Side-chain replacements in a minibinder against HypA

The starting design was an 89-residue helical minibinder, modelled with its third and fourth helices against the hydrogenase maturation factor HypA from Actinomycetes. All structures and binding effects were computed, and none was measured.

Target sequence: MVHEVALSRQLAQAVTRAAGSRHVVRVDVRIGALRQVVPRSLEYAWTFTTHGTTLDGAELHVEWVPARVACQCGFEGTISGEFSALCPQCGAVARILAGEEFSLVSIDVDADPAPPPPAT

Starting binder sequence: NKERERMRELMEIMRAMVRILMKKEDGSWTEEDEKEFERQKRKARRIFKEASKEEKKEQVLEFLEELFEYFEDYFAYMDELFEFLKEAL

Co-folded model of the target and the binder:
Amino acid sequence: MVHEVALSRQLAQAVTRAAGSRHVVRVDVRIGALRQVVPRSLEYAWTFTTHGTTLDGAELHVEWVPARVACQCGFEGTISGEFSALCPQCGAVARILAGEEFSLVSIDVDADPAPPPPAT
Amino acid sequence: NKERERMRELMEIMRAMVRILMKKEDGSWTEEDEKEFERQKRKARRIFKEASKEEKKEQVLEFLEELFEYFEDYFAYMDELFEFLKEAL
């Protein structure tokens, strides 16, 4: 179960802290496939969360990180958006290499930009 | 209190709109459903005109939490609801 509204609120809070009073026009994040975020749901959650705030109108750009696993059977590779990290070769629970990301990479601001370092 | 009653009514309206839109997904949509959907939109607009910006926003976000919890995947007819809510907000 994924909470796109809660994620949007957390992200908006982090962006607001990073930007201060500056006008944010773009936010870049990385989100792993194993977090089970629905892209359209997140888009609308962001729109409504930021409505009427200093982030109103800011574009949210997401780098979707594929789920990658390594299995004792020898498989290592990308799996499709599963609930669990099952090896597609043997069905065992595999070790997660990528796909659990949720991080703010950067923000773009409108006026006189001295962009802050990305917050994590 | 009037604020809580208004928000309760708005939540029920949005739930009704989802139920109507689900008929598009399963193929049972009729002209009466379209009329009912338009009626629910008008009811929502009346409530939105009375509510503060904060009230509207919080109720929409609460509804989205409920909706996204219920549906694991997005279905295309939800765009129509969300675009209406964007306009009305």
């Amino acid at each position: 179960m994924v909470h796109e509204v809660a994620l949007s609120r957390q992200l908006a809070q982090a962006v607001t802290r990073a930007a201060g009073s500056r006008h944010v026009v773009r936010v870049d994040v990385r989100i792993g496939a194993l977090r089970q975020v629905v892209p359209r749901s997140l888009e609308y959650a962001w729109t409504f969360t930021t409505h009427g705030t200093t982030l109103d109108g800011a574009e949210l750009h997401v780098e979707w990180v594929p789920a990658r696993v390594a299995c004792q059977c020898g498989f290592e590779g990308t799996i499709s958006g599963e609930f669990s990290a099952l090896c597609p070769q043997c069905g065992a629970v595999a070790r997660i290499l990528a796909g659990e990301e949720f991080s703010l990479v950067s923000i773009d601001v409108d006026a006189d930009p001295a962009p802050p370092p990305p917050a994590t | 209190n009037k604020e809580r009653e208004r928000m309760r009514e708005l939540m029920e309206i949005m739930r009704a709109m989802v139920r109507i839109l689900m008929k598009k997904e399963d193929g049972s949509w009729t002209e009466e459903d379209e009329k009912e959907f338009e009626r629910q939109k008008r009811k929502a607009r009346r409530i939105f005109k009375e509510a503060s910006k904060e009230e509207k926003k919080e109720q929409v976000l609460e509804f989205l939490e409920e909706l996204f919890e219920y549906f694991e995947d997005y279905f295309a007819y939800m765009d129509e609801l969300f675009e209406f809510l964007k306009e009305a907000l």

Binder V60, L61, L64, L85, K86 and L89 surrounded target F48, while F82 lay against target Y44 and F68 against target E4, V5 and S41. Binder E58 and D79 formed salt bridges with target R9 and R40, respectively. Below, residues belong to the binder unless marked as the target's. Each candidate was built on and compared with the parent sequence, the best design so far, and replacements were carried forward only where stated.

(1) K57R/E65A/E83D altered K57, hydrogen-bonded to the backbone of target T49 and H51; E65, touching target V5; and E83, hydrogen-bonded to target Y44. Relative to the parent sequence, it weakened the predicted association. R57 rested on target F48 without those bonds, A65 still met target V5, and the shorter D83 lost contact. The missing hydrogen bonds plausibly contributed.

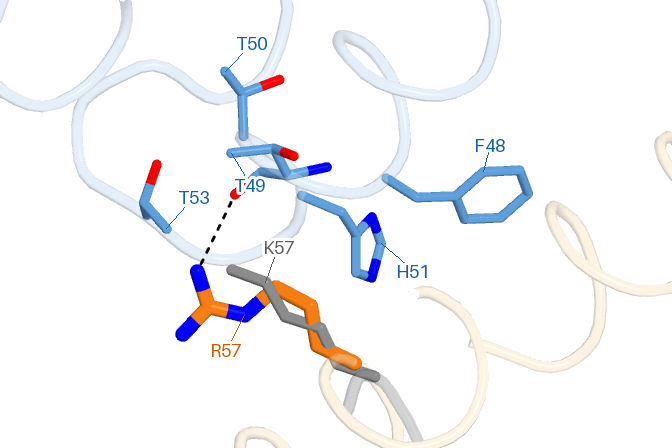
K57R near target F48, T49 and H51, with the old side chain gray, the new one orange and target residues blue. These views use one predicted model apiece and draw its polar contacts as dashes; only those that persist from model to model count as bonds in the text.

(2) L61A/Y74R/L85F changed L61, against target V5, F48 and T49; Y74, against target R40 and Y44; and L85, against target F48. Following these replacements, predicted binding was reduced. A61 reached only target F48, R74 and F85 made no stable contact, and E65 approached the like-charged target E4. Thinner hydrophobic packing was a likely cause.

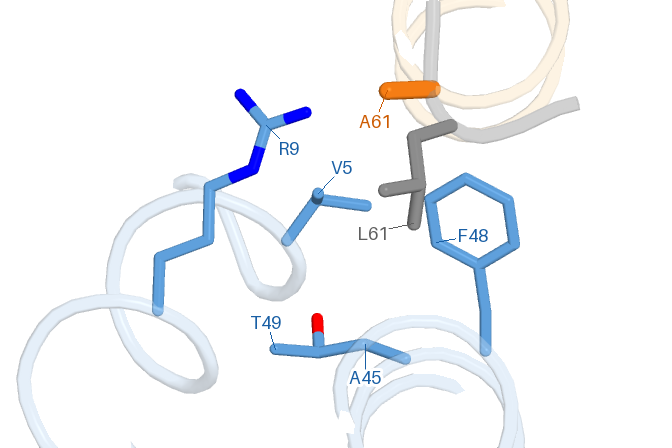
L61A with target V5, F48 and T49.

(3) L61R/E83R put arginines in place of the leucine spanning target V5, F48 and T49 and the glutamate bonded to target Y44. Per the model, binding moved sharply downward, and no reliable complex emerged. A charge among the nonpolar neighbours of position 61 could have been costly, although the effect of E83R was not separated.

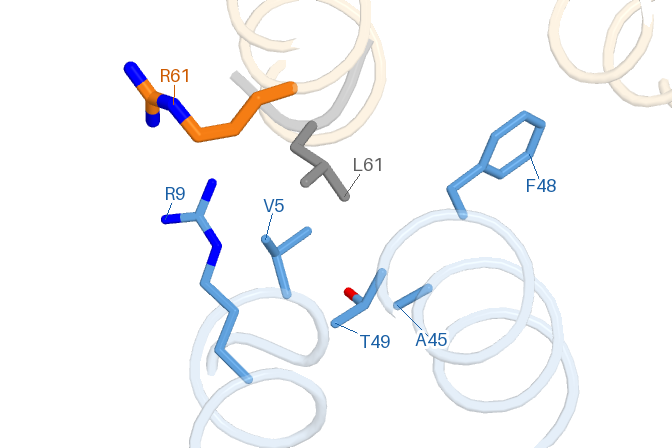
L61R with target V5, R9, F48 and T49.

(4) K57H/D79F replaced the lysine bonded to the target backbone and the aspartate paired with target R40. For this candidate, predicted affinity fell steeply, and its placement was uncertain. Histidine lacks lysine's reach and phenylalanine cannot form a salt bridge, so both polar links may have failed.

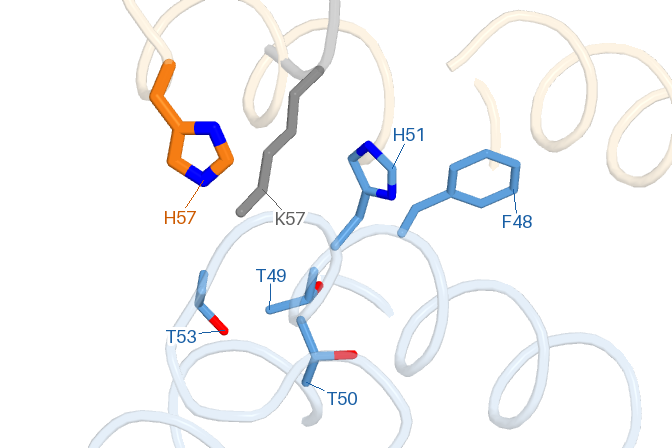
K57H near target T49 and H51, with the variant laid onto the earlier design's pose.

(5) L64A/D79H/L85I changed two leucines contacting target F48, along with the partner of target R40. Their modelled effect was to weaken binding greatly, leaving no trustworthy pose. Less complete cover of the aromatic ring and removal of the negative charge were both possible reasons.

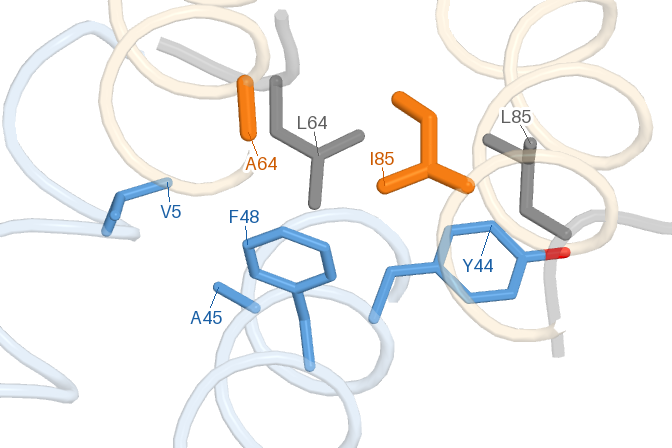
L64A/L85I with target V5, Y44, A45 and F48.

(6) W29F/E72P replaced W29, a loop residue without stable target contact, and E72, which grazed target V38. Relative to the parent sequence, it strengthened the predicted association, and this candidate became the new parent. Neither new residue engaged the target, but F75 gained contact with target V38. Proline may have adjusted the start of helix 4, though the contacts did not establish which replacement helped.

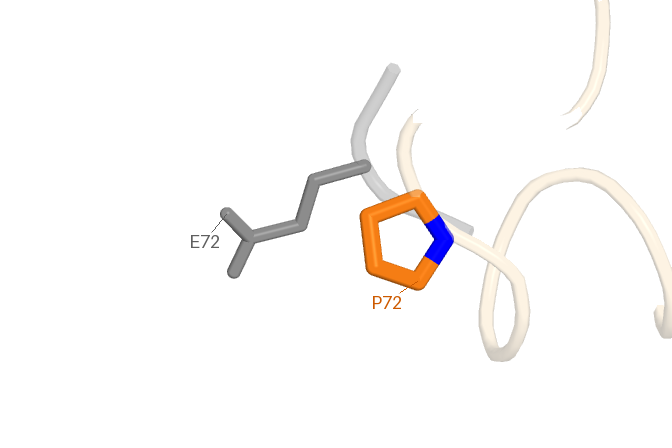
E72P, with the old binder laid onto the new pose and no target residue close enough to draw.

(7) K57R/L64I/F68I altered the backbone-bonding lysine, a leucine on target F48 and the phenylalanine now against target V5 and S41. Following these replacements, predicted binding was greatly reduced. R57 kept only the bond to target H51, I64 touched target V5 and F48, and I68 met target V2, E4 and S41, while F75 left target V38. As in candidate 1, arginine did not reproduce lysine's bonding, and the β-branched isoleucines may also have fitted the helix less well.

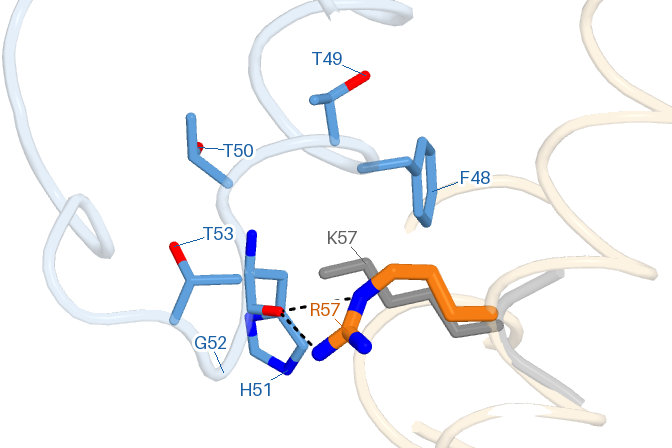
K57R with target T49, H51 and G52.

(8) E58I/E69V replaced the glutamate paired with target R9 and another that, in this parent, touched target M1. Per the model, binding moved far downward. Neither new side chain held a contact, and K86 lost target T47. Removing two acids may have cost both the salt bridge and a favorable fit beside the target's N-terminus.

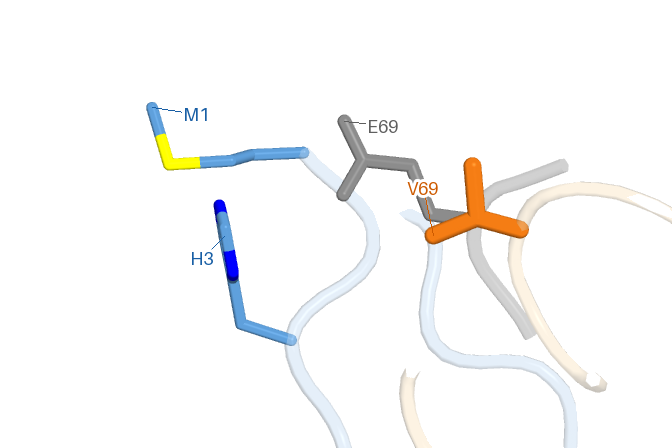
E69V with target M1 and H3.

(9) K57L/L89Y changed the lysine bonded to target T49 and H51 and the terminal leucine against target F48 and H51. For this candidate, predicted affinity dropped markedly, and the complex could not be modelled with confidence. Leucine's side chain cannot donate hydrogen bonds, and tyrosine may have been too bulky at position 89.

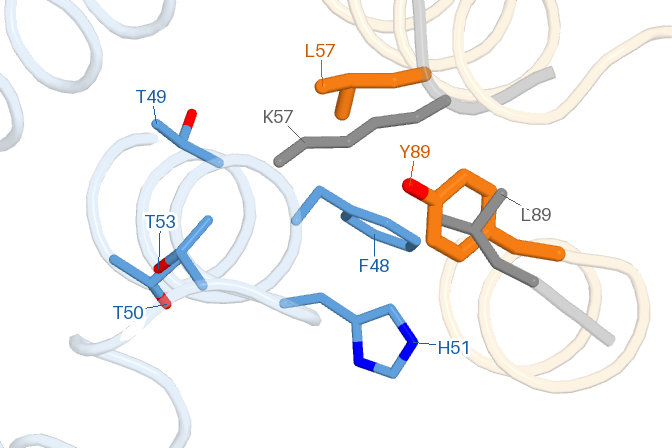
K57L/L89Y with target F48, T49 and H51.

(10) E65Y/Y74S replaced E65, against target V5, and Y74, which had no stable target contact in this parent. The computed effect was to weaken binding considerably. Y65 touched target H3 and V5, S74 stayed unengaged, and K86 lost target T47. These modest contact changes did not explain so large a loss.

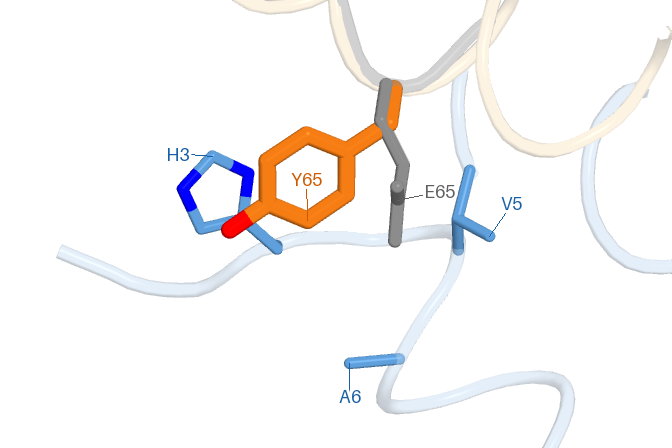
E65Y with target H3, V5 and A6.

(11) K2A/F68H/Y74E changed F68, against target V5 and S41, and two residues lacking stable target contacts. Relative to the parent sequence, it greatly weakened the predicted association. H68 instead touched target M1 and bonded to its backbone, E74 only brushed target V38 and R40, and F75 lost target V38. The new hydrogen bond probably could not compensate for the lost nonpolar packing.

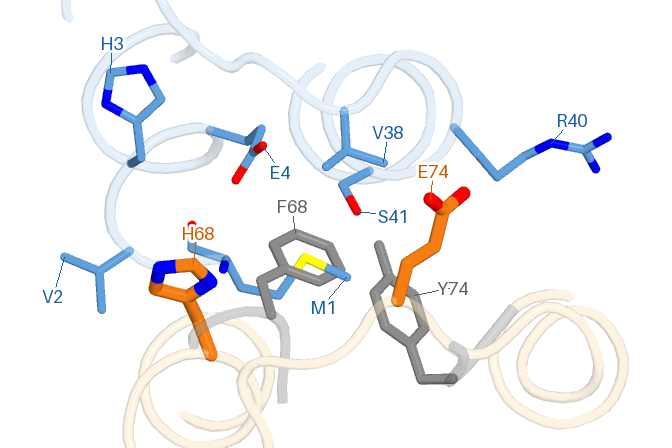
F68H/Y74E with target M1, V5, V38, R40 and S41.

(12) E58R/D79A removed the acids paired with target R9 and R40; in this parent, D79 also hydrogen-bonded to target Y44. Following these replacements, predicted binding was strongly reduced. Neither new residue engaged the target, L61 lost target V5, and K86 lost target T47. Breaking both salt bridges, while placing a positive charge near target R9, was the likely cause.

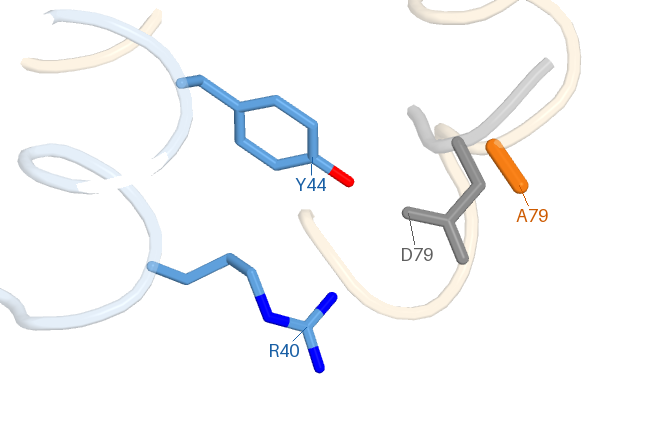
D79A with target R40 and Y44.

(13) E38N/V60I/K86L altered the noncontacting E38, V60 on target F48, and K86 on target T47 and F48. Per the model, binding moved neither appreciably up nor down, and the parent sequence was kept. I60 and L86 preserved their predecessors' contacts, while Y74 took over from F75 at target R40 and F75 also left target V38. Leucine apparently could stand in for the hydrocarbon portion of lysine.

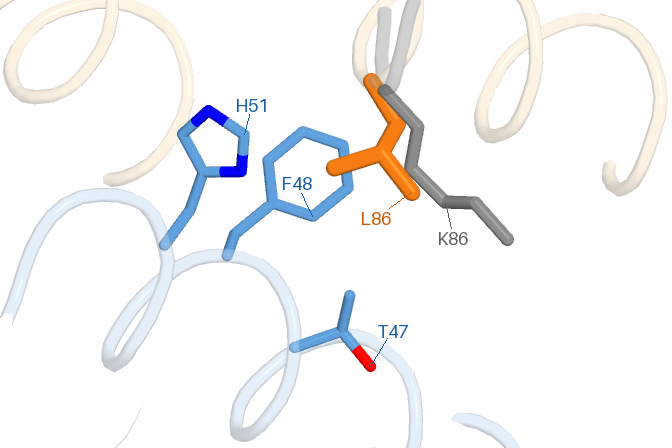
K86L with target T47, F48 and H51.

(14) E58I/E69D changed the partners of target R9 and M1. For this candidate, predicted affinity fell. I58 made no stable contact, D69 skimmed target M1, V2 and H3, and E65 took up a salt bridge with target R9. The loss was smaller than in candidate 8, which differed only at position 69, suggesting that an acid suited that position better than valine. The substitute salt bridge may also have softened the loss.

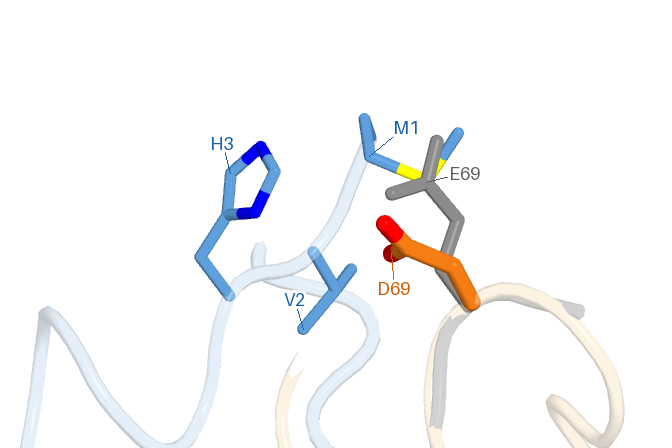
E69D with target M1, V2 and H3.

(15) Y70L/F75I/K86L replaced the noncontacting Y70, F75 against target V38, R40 and S41, and K86 against target T47 and F48. The modelled effect was to strengthen binding, and this candidate became the parent sequence. I75 touched only target R40 and L86 kept both contacts, while F68 gained target A45 and F82 gained target F48. Smaller side chains at 70 and 75 may have let those rings settle closer. K86L had also appeared in the neutral candidate 13, and no single replacement could be credited.

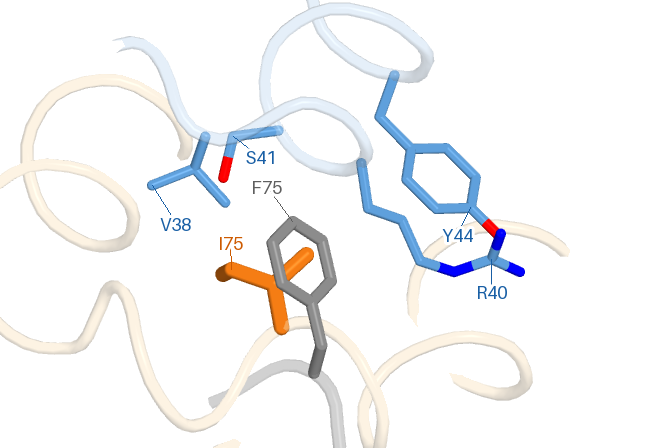
F75I with target V38, R40, S41 and Y44.

(16) F68N/D79Q changed the ring against target V5, S41 and A45 and the acid bonded to target R40 and Y44. Relative to the parent sequence, it severely weakened the predicted association, and no dependable pose was obtained. The neutral amides presumably supplied neither the nonpolar surface nor the charge of the residues they replaced.

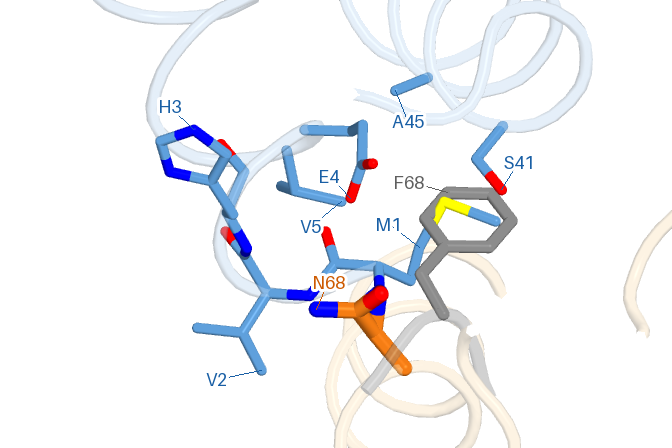
F68N with target V5, S41 and A45.

(17) N1S/K49A replaced the first residue and a helix 2 lysine, neither in stable contact with the target. Following these replacements, predicted binding was essentially unaltered, and the parent sequence was kept. Neither new residue engaged the target, consistent with both positions lying outside the interface.

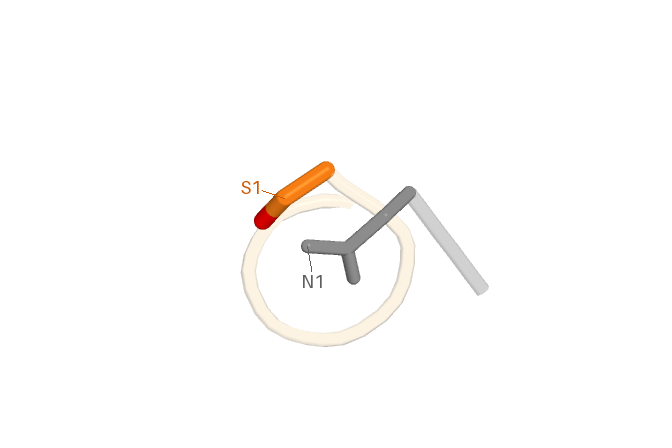
N1S, with no target residue close enough to draw.

The best design was candidate 15, carrying W29F/Y70L/E72P/F75I/K86L. It was predicted to bind better than the starting design, with a confidently modelled interface.

Final binder sequence: NKERERMRELMEIMRAMVRILMKKEDGSFTEEDEKEFERQKRKARRIFKEASKEEKKEQVLEFLEELFELFPDYIAYMDELFEFLLEAL

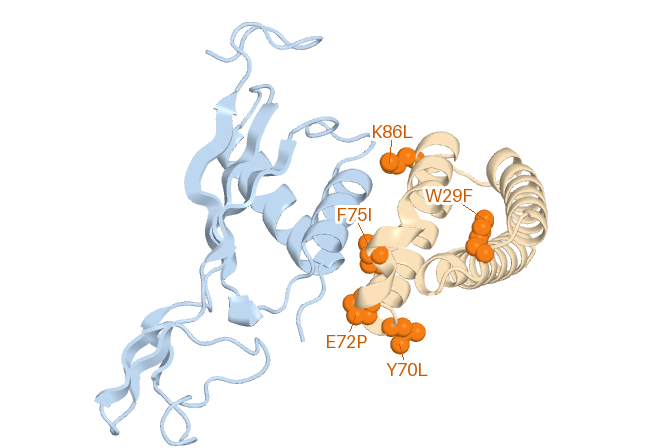
The final complex, with the target pale blue, the binder pale orange and side chains differing from the start as orange spheres.

Overall, the predictions favored a hydrophobic enclosure of target F48 by V60, L61, L64, F82, L85, L86 and L89, with F82 also covering target Y44 and with phenylalanine at 68 against target V5, S41 and A45. Around this core, they favored lysine at 57 for the backbone of target T49 and H51, aspartate at 79 for target R40 and Y44, and isoleucine at 75 beside target R40. Glutamates at 58, 65 and 69 were best retained, although the salt bridge from E58 was absent from the final model.

The predictions disfavored shrinking or charging L61, shortening or branching L64, making position 68 polar, replacing K57, and removing the charge at 79. Because replacements were always tested in groups, these preferences remained inferences about individual positions.